User: The target is ATP synthase subunit delta from Lactobacillales: MKLSKYEVGKRYGKAIFELAVENDCLAQTHQELLELKSIFEKMPEIGLLLTDVRLDTTKKQAIVDVLTKDCSNLVKESAQVIFENSRFVEFPYIVDSFTKLYNEEFAILEGTVITAVPLSAQQKAKLEEKILAKFGLKSAELKEIVDPSIIGGVIVEANHQVIDGSLKTQLENIKAKLL
The starting binder is an antibody Fv: VH: EVQLVQSGAEVKKPGASVKVSCKASGYTITDYAIYWVRQAPGQGLEWIGEINLELDIINFNEKFKSRATLTVDTSTSTAYLELSSLRSEDTAVYYCARWGREIYWGQGTLVTVSS VL: DIQMTQSPSSLSASVGDRVTITCKASQNILFALAWFQQKPGKAPKGLIRSADTLESGVPSRFSGSGSGTDFTLTISSLQPEDFATYYCQQYFSFPYTFGQGTKVEIK

Co-folded model of the target and the binder:
């Protein structure tokens, strides 16, 4: 029976999450999974290669060992199970499912900040404080994207909402009021 | 015991389509990828594409993507390559292969495209 | 696309000679490289997978080596039945690509 990538991600992500809860290592596990995911994003071929029966299993095992060399035993063992069940094609979905459960557990806002120019560390911290106060949350993990086309100001995409404070949008709103 | 038996030679006119069959025996056809390769007369090997039903992968060499279709009929254990809008430069021997721990090749199918 | 370049394009050697064929990838393909033998009028035959893993039924005089971008097929003692064209192929990233081939002729 074939499971969708989503279904595989949910099952493995939940299993790893529950094990990390039991072992009181959620934050470390999450950080390690994110670091591994970034490798898979930079080399999309790795998931297919680790699943490919045409490649020697000993050589594939060596790749898994290198990838997890500095990870906790929980992440090493989880990666081994994923490898043995040929699920590394689905690895990004597994991490995303873990991340969803992690954020729900800690009431963490995850989102994207789009600006016309790069923010300074002080500007980013101030923006995060305002966003957290608006949503009544404890912490935020915001990805910064620089897009000069917004002319100025800030767009925040978080919690399925878009807060568009860009100058471009403000000018368009003024135009609409004059008609 | 693994065998891949391909359909016979075909002669086509430019603009036509051809559908080459590749009947698998000795294993379950959905367990391994089937890939397709062609070889023009006097030329090297050229990869056309791969179909892997277990991983839900169908990929093509970009050169063929708009004209090629790969399918598998599990009830007859037969893989198909269909190539449309044929040109004279498509004249080649077309091979299927099943590639797992070992690779097994079909015998080849000569497709000749001439006016 | 990953380009595969074989050297030499052809060679002549005597029975018993050590023959070396090289294959260079345009980018790192780790160990995802296969070698094939093809005799005139025949389908290709798999020799090596994973850069150095001998396929079943292939004589031990054939060996593969390398990783990354530089790969080698070696025939330690050439036999009359080894007259053929040899191809490398990467299967690291789609589209898979072949080298242009190396024709081995026996003197």
């Amino acid at each position: 029976m074939k499971l969708s990538k989503y279904e595989v991600g949910k099952r493995y992500g939940k299993a790893i999450f529950e094990l990390a809860v039991e072992n009181d290592c959620l934050a470390q596990t999450h950080q390690e999974l994110l670091e591994l995911k970034s490798i898979f994003e930079k080399m999309p071929e790795i998931g297919l290669l680790l699943t490919d029966v045409r490649l020697d299993t000993t050589k594939k095992q060596a790749i898994v060992d290198v990838l997890t060399k500095d990870c906790s035993n929980l992440v090493k063992e989880s990666a081994q199970v994923i490898f043995e069940n040929s699920r590394f094609v689905e690895f990004p979905y597994i991490v995303d499912s873990f991340t969803k459960l992690y954020n729900e557990e800690f009431a963490i806002l995850e989102g994207t900040v789009i600006t016309a120019v790069p923010l300074s560390a002080q500007q980013k911290a101030k923006l995060e404080e305002k966003i957290l106060a608006k949503f009544g949350l404890k912490s935020a993990e915001l990805k910064e994207i620089v897009d000069p086309s917004i002319i100025g100001g800030v767009i925040v995409e978080a919690n399925h909402q878009v807060i568009d404070g860009s100058l471009k949008t403000q000018l368009e709103n003024i135009k609409a009021k004059l008609l | 015991e693994v065998q891949l038996v391909q359909s016979g030679a075909e002669v086509k006119k430019p603009g036509a389509s051809v559908k080459v069959s590749c009947k698998a025996s000795g294993y379950t056809i959905t367990d391994y990828a089937i890939y397709w390769v062609r070889q023009a007369p006097g030329q090297g090997l050229e990869w056309i594409g791969e179909i892997n039903l277990e991983l839900d992968i169908i990929n093509f060499n970009e050169k063929f993507k708009s004209r090629a279709t790969l399918t598998v009929d599990t009830s007859t254990s037969t893989a198909y390559l269909e190539l449309s809008s044929l040109r004279s430069e498509d004249t080649a021997v077309y091979y299927c292969a099943r590639w797992g721990r070992e690779i097994y090749w079909g015998q080849g199918t000569l497709v000749t495209v001439s006016s | 696309d990953i380009q595969m370049t074989q050297s030499p394009s052809s060679l002549s050697a005597s029975v018993g000679d050590r023959v070396t064929i090289t294959c260079k990838a345009s980018q790192n393909i780790l160990f995802a490289l296969a070698w094939f033998q093809q005799k005139p009028g025949k389908a290709p035959k798999g020799l090596i997978r994973s850069a150095d893993t001998l396929e079943s039924g292939v004589p031990s005089r054939f060996s593969g080596s390398g990783s990354g971008t530089d790969f080698t097929l070696t025939i330690s003692s050439l036999q009359p039945e080894d007259f053929a064209t040899y191809y490398c192929q990467q299967y690291f990233s789609f589209p898979y690509t072949f080298g242009q081939g190396t024709k081995v002729e026996i003197k």
How does it sit?

Model: All structures and outcomes here are computed from modelled interfaces, not measured. With each chain numbered sequentially, target loop residue R54 meets heavy E50 and W99 and light Y91 and Y96. Light F31 and F92 lie against the flanking helices, and light D52 forms a salt bridge with target K59.

User: Light L30, in CDR-L1, grazes target L49 and I63. True or false: L30M weakens binding.

Model: False; it is predicted to bind about as well. Methionine rests against target I63 and light R49 gains a hydrogen bond to the target R54 backbone, apparently to little benefit. L30 stays.

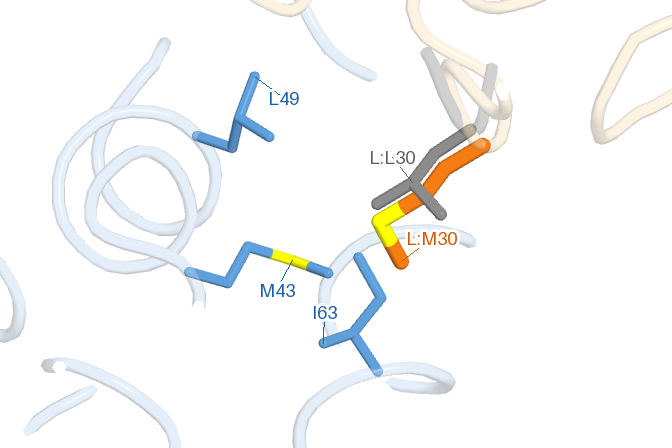
Light L30M, with the old side chain gray, the new one orange, and target M43, L49 and I63 blue. Here and below, any dashes link polar atoms that lie close in one sampled model; a bond that most other predictions lack is treated as absent in the text.

User: Heavy N52, in CDR-H2, has no consistent target contact. What's the verdict on N52D?

Model: Unfavorable: much weaker predicted binding, with no reliable placement on the target. The contacts don't explain why.

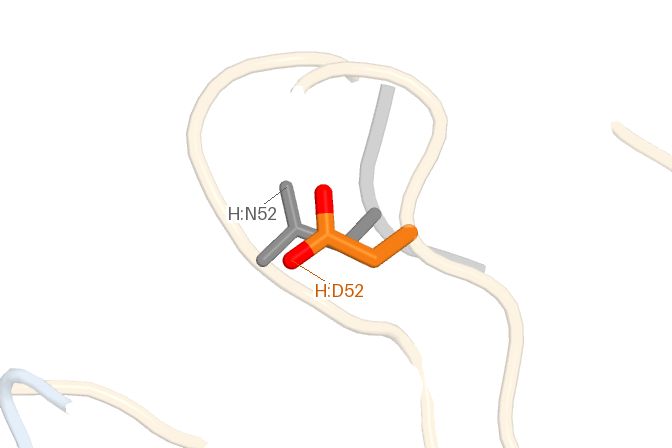
Heavy N52D, with no target residue near enough to draw.

User: Heavy L55, in CDR-H2, brushes target K2 and T51. Does L55I gain affinity?

Model: No, predicted affinity is essentially unchanged, so leucine stays. Isoleucine brushes target L48 and V89 instead, and some contacts elsewhere shift. This peripheral position seems to accept either shape.

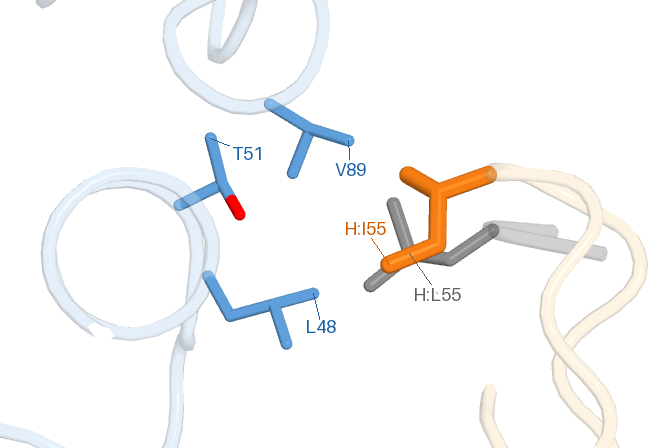
Heavy L55I with target L48, T51 and V89.

User: Heavy W99, in CDR-H3, lies against target R54. Does W99S leave binding better or worse?

Model: Far worse, by prediction. No dependable complex emerges, probably because serine cannot replace a broad ring against the arginine.

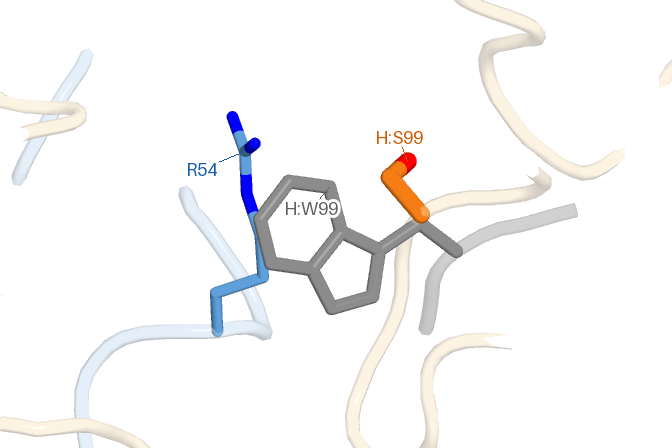
Heavy W99S with target R54.

User: Light Y91, in CDR-L3, contacts target R54 and L55 and hydrogen-bonds to that arginine's backbone. True or false: Y91R weakens binding.

Model: True, it is predicted to bind far less well, and its placement is uncertain. Losing the ring and putting a positive charge beside target R54 may both hurt.

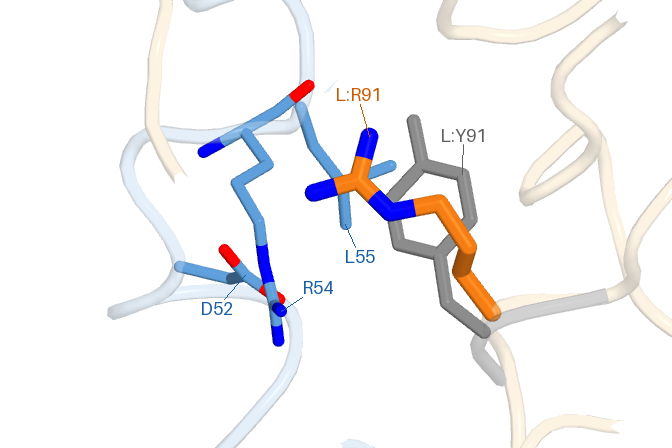
Light Y91R, overlaid on the earlier design's pose, with target D52, R54 and L55.

User: Light S93, in CDR-L3, hydrogen-bonds to target E45. What's the verdict on S93H?

Model: Unfavorable: computed binding is much weaker, without a trustworthy pose. Histidine may be too bulky to fit where serine meets the glutamate.

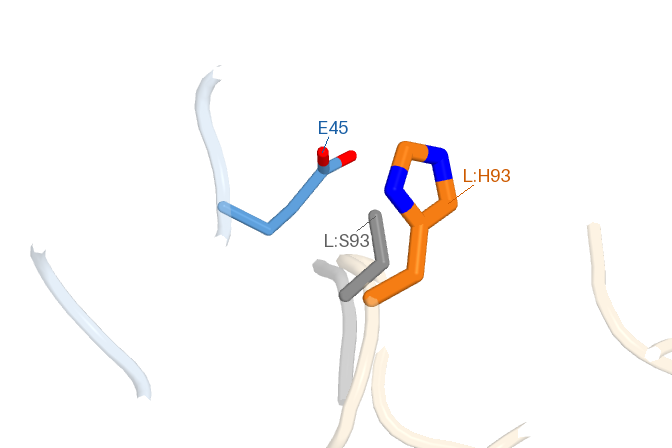
Light S93H with target E45.

User: Light A32, in CDR-L1, lightly touches target L49 and L55. Is A32G a gain-of-affinity mutation?

Model: No, it reduces predicted affinity and leaves the docking unclear. Glycine may loosen the loop or open a small gap beside the leucines.

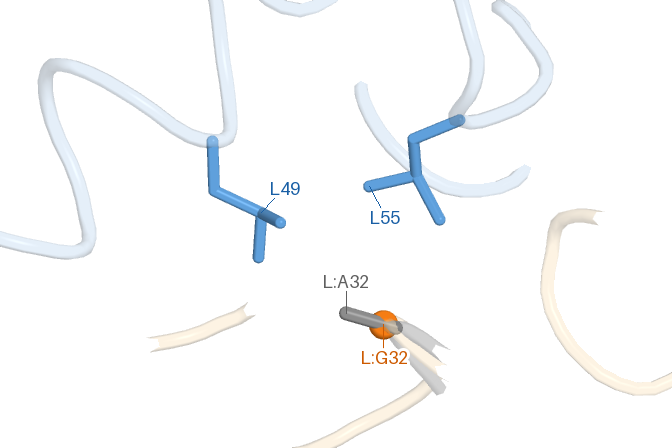
Light A32G with target L49 and L55.

User: Light F31, in CDR-L1, rests against target L55, K59, K60 and I63. Tell me whether F31L binds better or worse.

Model: Much worse in the predictions, with no convincing complex. Leucine is hydrophobic too, but this patch probably needs a wider, flatter side chain.

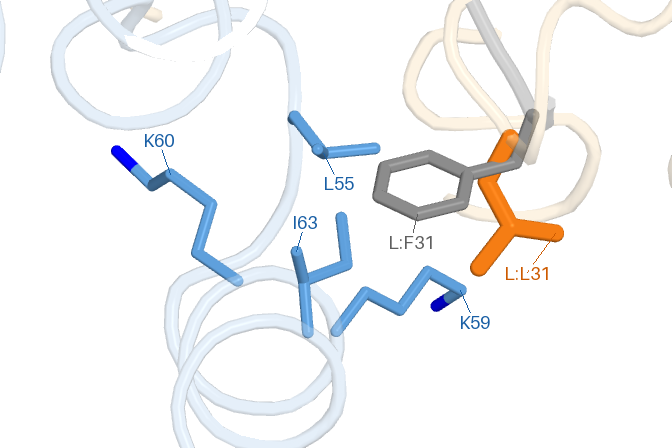
Light F31L with target L55, K59, K60 and I63.

User: True or false: light F31D, replacing that same ring, binds less well than the best design so far.

Model: True, predicted binding falls sharply, again without a reliable pose. The nearby target lysines might attract aspartate, but that apparently cannot make up for the lost packing.

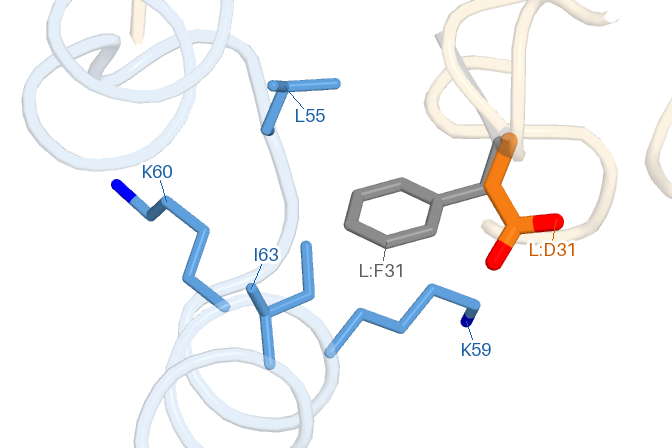
Light F31D, overlaid on the earlier design's pose, with target L55, K59, K60 and I63.

User: Light F92, in CDR-L3, covers target M43, E45 and L49. What's the verdict on F92G?

Model: Unfavorable: far weaker binding is expected, and no clear arrangement emerges. Glycine likely leaves that surface uncovered and makes the loop floppier.

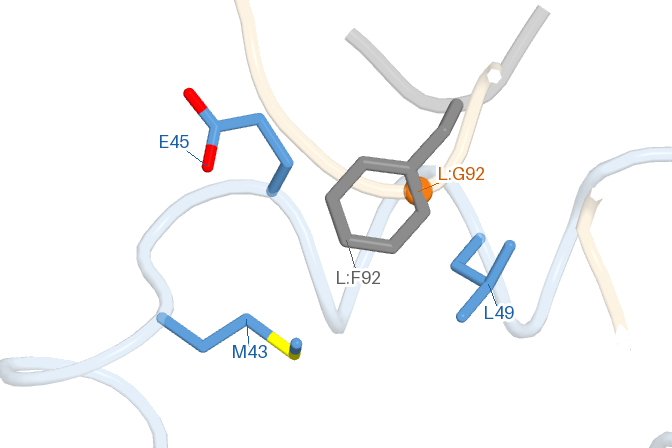
Light F92G with target M43, E45 and L49.

User: Back to heavy W99, against target R54. Does W99Y gain affinity?

Model: Yes, predicted affinity improves, making this the best design so far. Tyrosine keeps a ring against target R54 while also touching and hydrogen-bonding to target D52, a plausible source of the gain. Target R54 changes partners too: it loses light Y96 and the salt bridge with heavy E50, but gains packing from heavy I103 and backbone-mediated hydrogen bonds with heavy R101 and light R49.

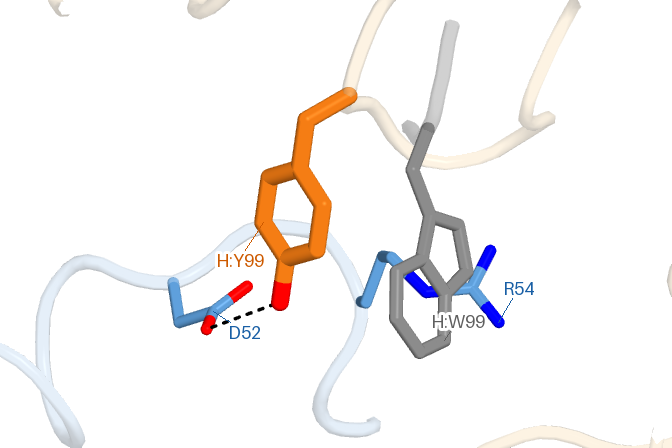
Heavy W99Y with target D52 and R54.

User: In that mutant, light F31 contacts target L55, K59 and I63. Does adding F31W leave binding better or worse?

Model: Better, by prediction, and it is carried forward. Tryptophan packs only against target K59, and light Y91 loses its contact with target L55, so the contacts don't readily explain the gain. Perhaps the larger ring covers the lysine's side chain more effectively.

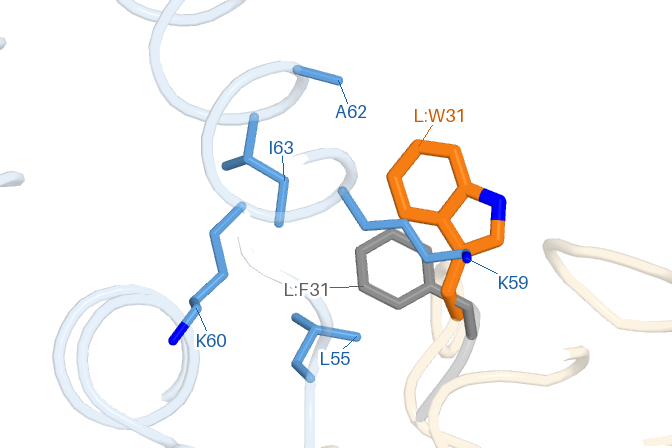
Light F31W with target L55, K59, K60, A62 and I63.

User: Now light W31 lies on target K59, light E55 in CDR-L2 forms a salt bridge with target R54, and light F92 covers target M43, E45 and L49. True or false: light W31F/E55Q/F92M weakens binding.

Model: True, it is predicted to bind far less well than the best design so far, with no dependable pose. It reverses a favorable mutation, removes a charge paired with target R54 and gives up a ring. Any of these could contribute.

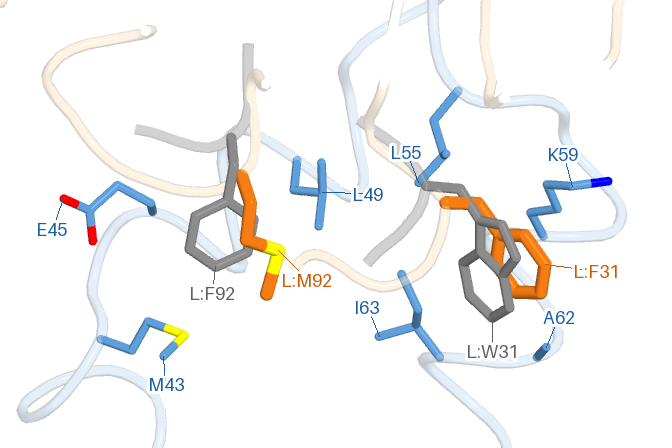
Light F92M and W31F with target M43, E45, L49, L55, K59, A62 and I63.

User: Heavy I57, in CDR-H2, grazes target L48. Light framework residue R49 forms a salt bridge with target D56, and light Y91 touches target D52; both also contact target R54 and hydrogen-bond to its backbone. What's the verdict on heavy I57M with light R49E/Y91F?

Model: Favorable: stronger predicted binding, so all three are kept. Heavy M57 settles against target L48, light E49 forms a salt bridge with target R54, and light F91 contacts target L49, R54 and L55. Target R54 also gains a hydrogen bond from light Q89, while losing its bond with heavy R101 and its salt bridge with light E55. Fuller hydrophobic packing and the new charge pair may both help, but no single mutation can take the credit.

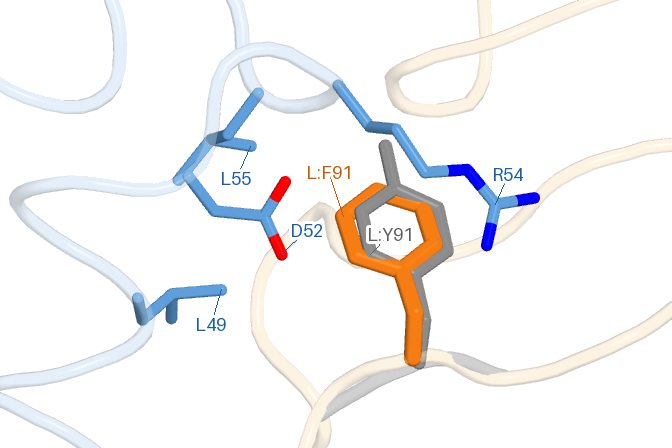
Light Y91F with target L49, D52, R54 and L55.

User: With light F91 now against target L49, R54 and L55, is F91L a gain-of-affinity mutation?

Model: No, it greatly reduces predicted affinity. Leucine only skims those residues, and the salt bridge from light E49 to target R54 disappears. New contacts elsewhere, including light W31 with target L55 and K60, don't compensate. The ring probably helps hold the target loop in place.

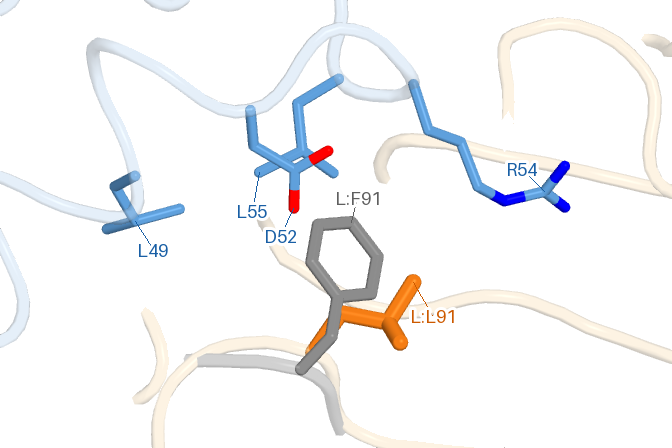
Light F91L with target L49, D52, R54 and L55.

User: Light S50, in CDR-L2, sits against target L55, D56 and K59, with backbone-mediated hydrogen bonds to the latter two. Tell me whether S50T binds better or worse than the best design so far.

Model: Far worse, the predictions say, and its placement is unresolved. Threonine keeps the hydroxyl, so its extra methyl likely crowds a tight spot.

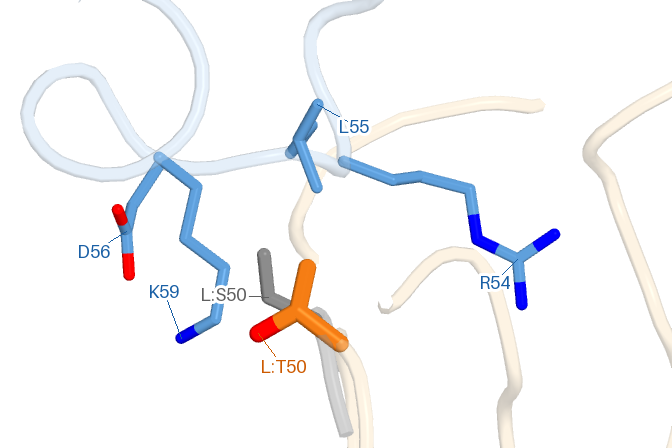
Light S50T with target R54, L55, D56 and K59.

User: Which design is best overall?

Model: The one with heavy I57M/W99Y and light F31W/R49E/Y91F. Its interface is confidently modelled, and it is predicted to bind far better than the start.
Its sequence is: VH: EVQLVQSGAEVKKPGASVKVSCKASGYTITDYAIYWVRQAPGQGLEWIGEINLELDMINFNEKFKSRATLTVDTSTSTAYLELSSLRSEDTAVYYCARYGREIYWGQGTLVTVSS VL: DIQMTQSPSSLSASVGDRVTITCKASQNILWALAWFQQKPGKAPKGLIESADTLESGVPSRFSGSGSGTDFTLTISSLQPEDFATYYCQQFFSFPYTFGQGTKVEIK

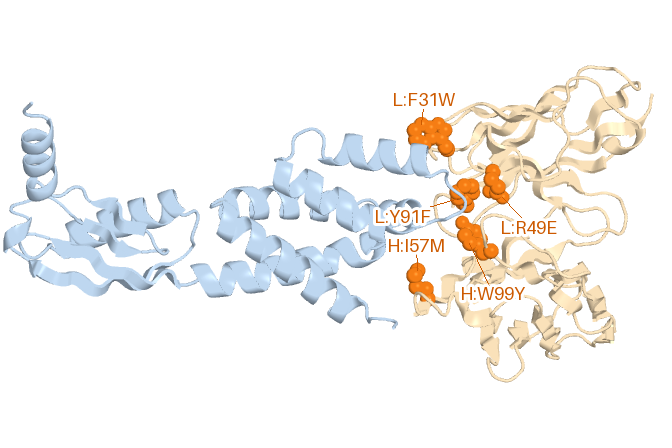
The whole final complex, with the target pale blue, the binder pale orange and mutated side chains as orange spheres.

User: What does this target want from a binder?

Model: The predictions favor surrounding target R54 with aromatic rings and polar partners: tyrosine at heavy 99, which also reaches target D52, a ring at light 91, and light E49 and Q89. Light E49 and F91, and heavy M57 against target L48, are supported only as a set.

On the flanks, they favor a large aromatic at light 31 against target K59, with tryptophan ahead of phenylalanine, and phenylalanine at light 92 over target E45 and L49. Small serines suit light 50, beside target D56, and light 93, beside target E45.

They argue against non-aromatic replacements at heavy 99 or light 31, 91 and 92, extra bulk at either serine, glycine at light 32, and aspartate at heavy 52.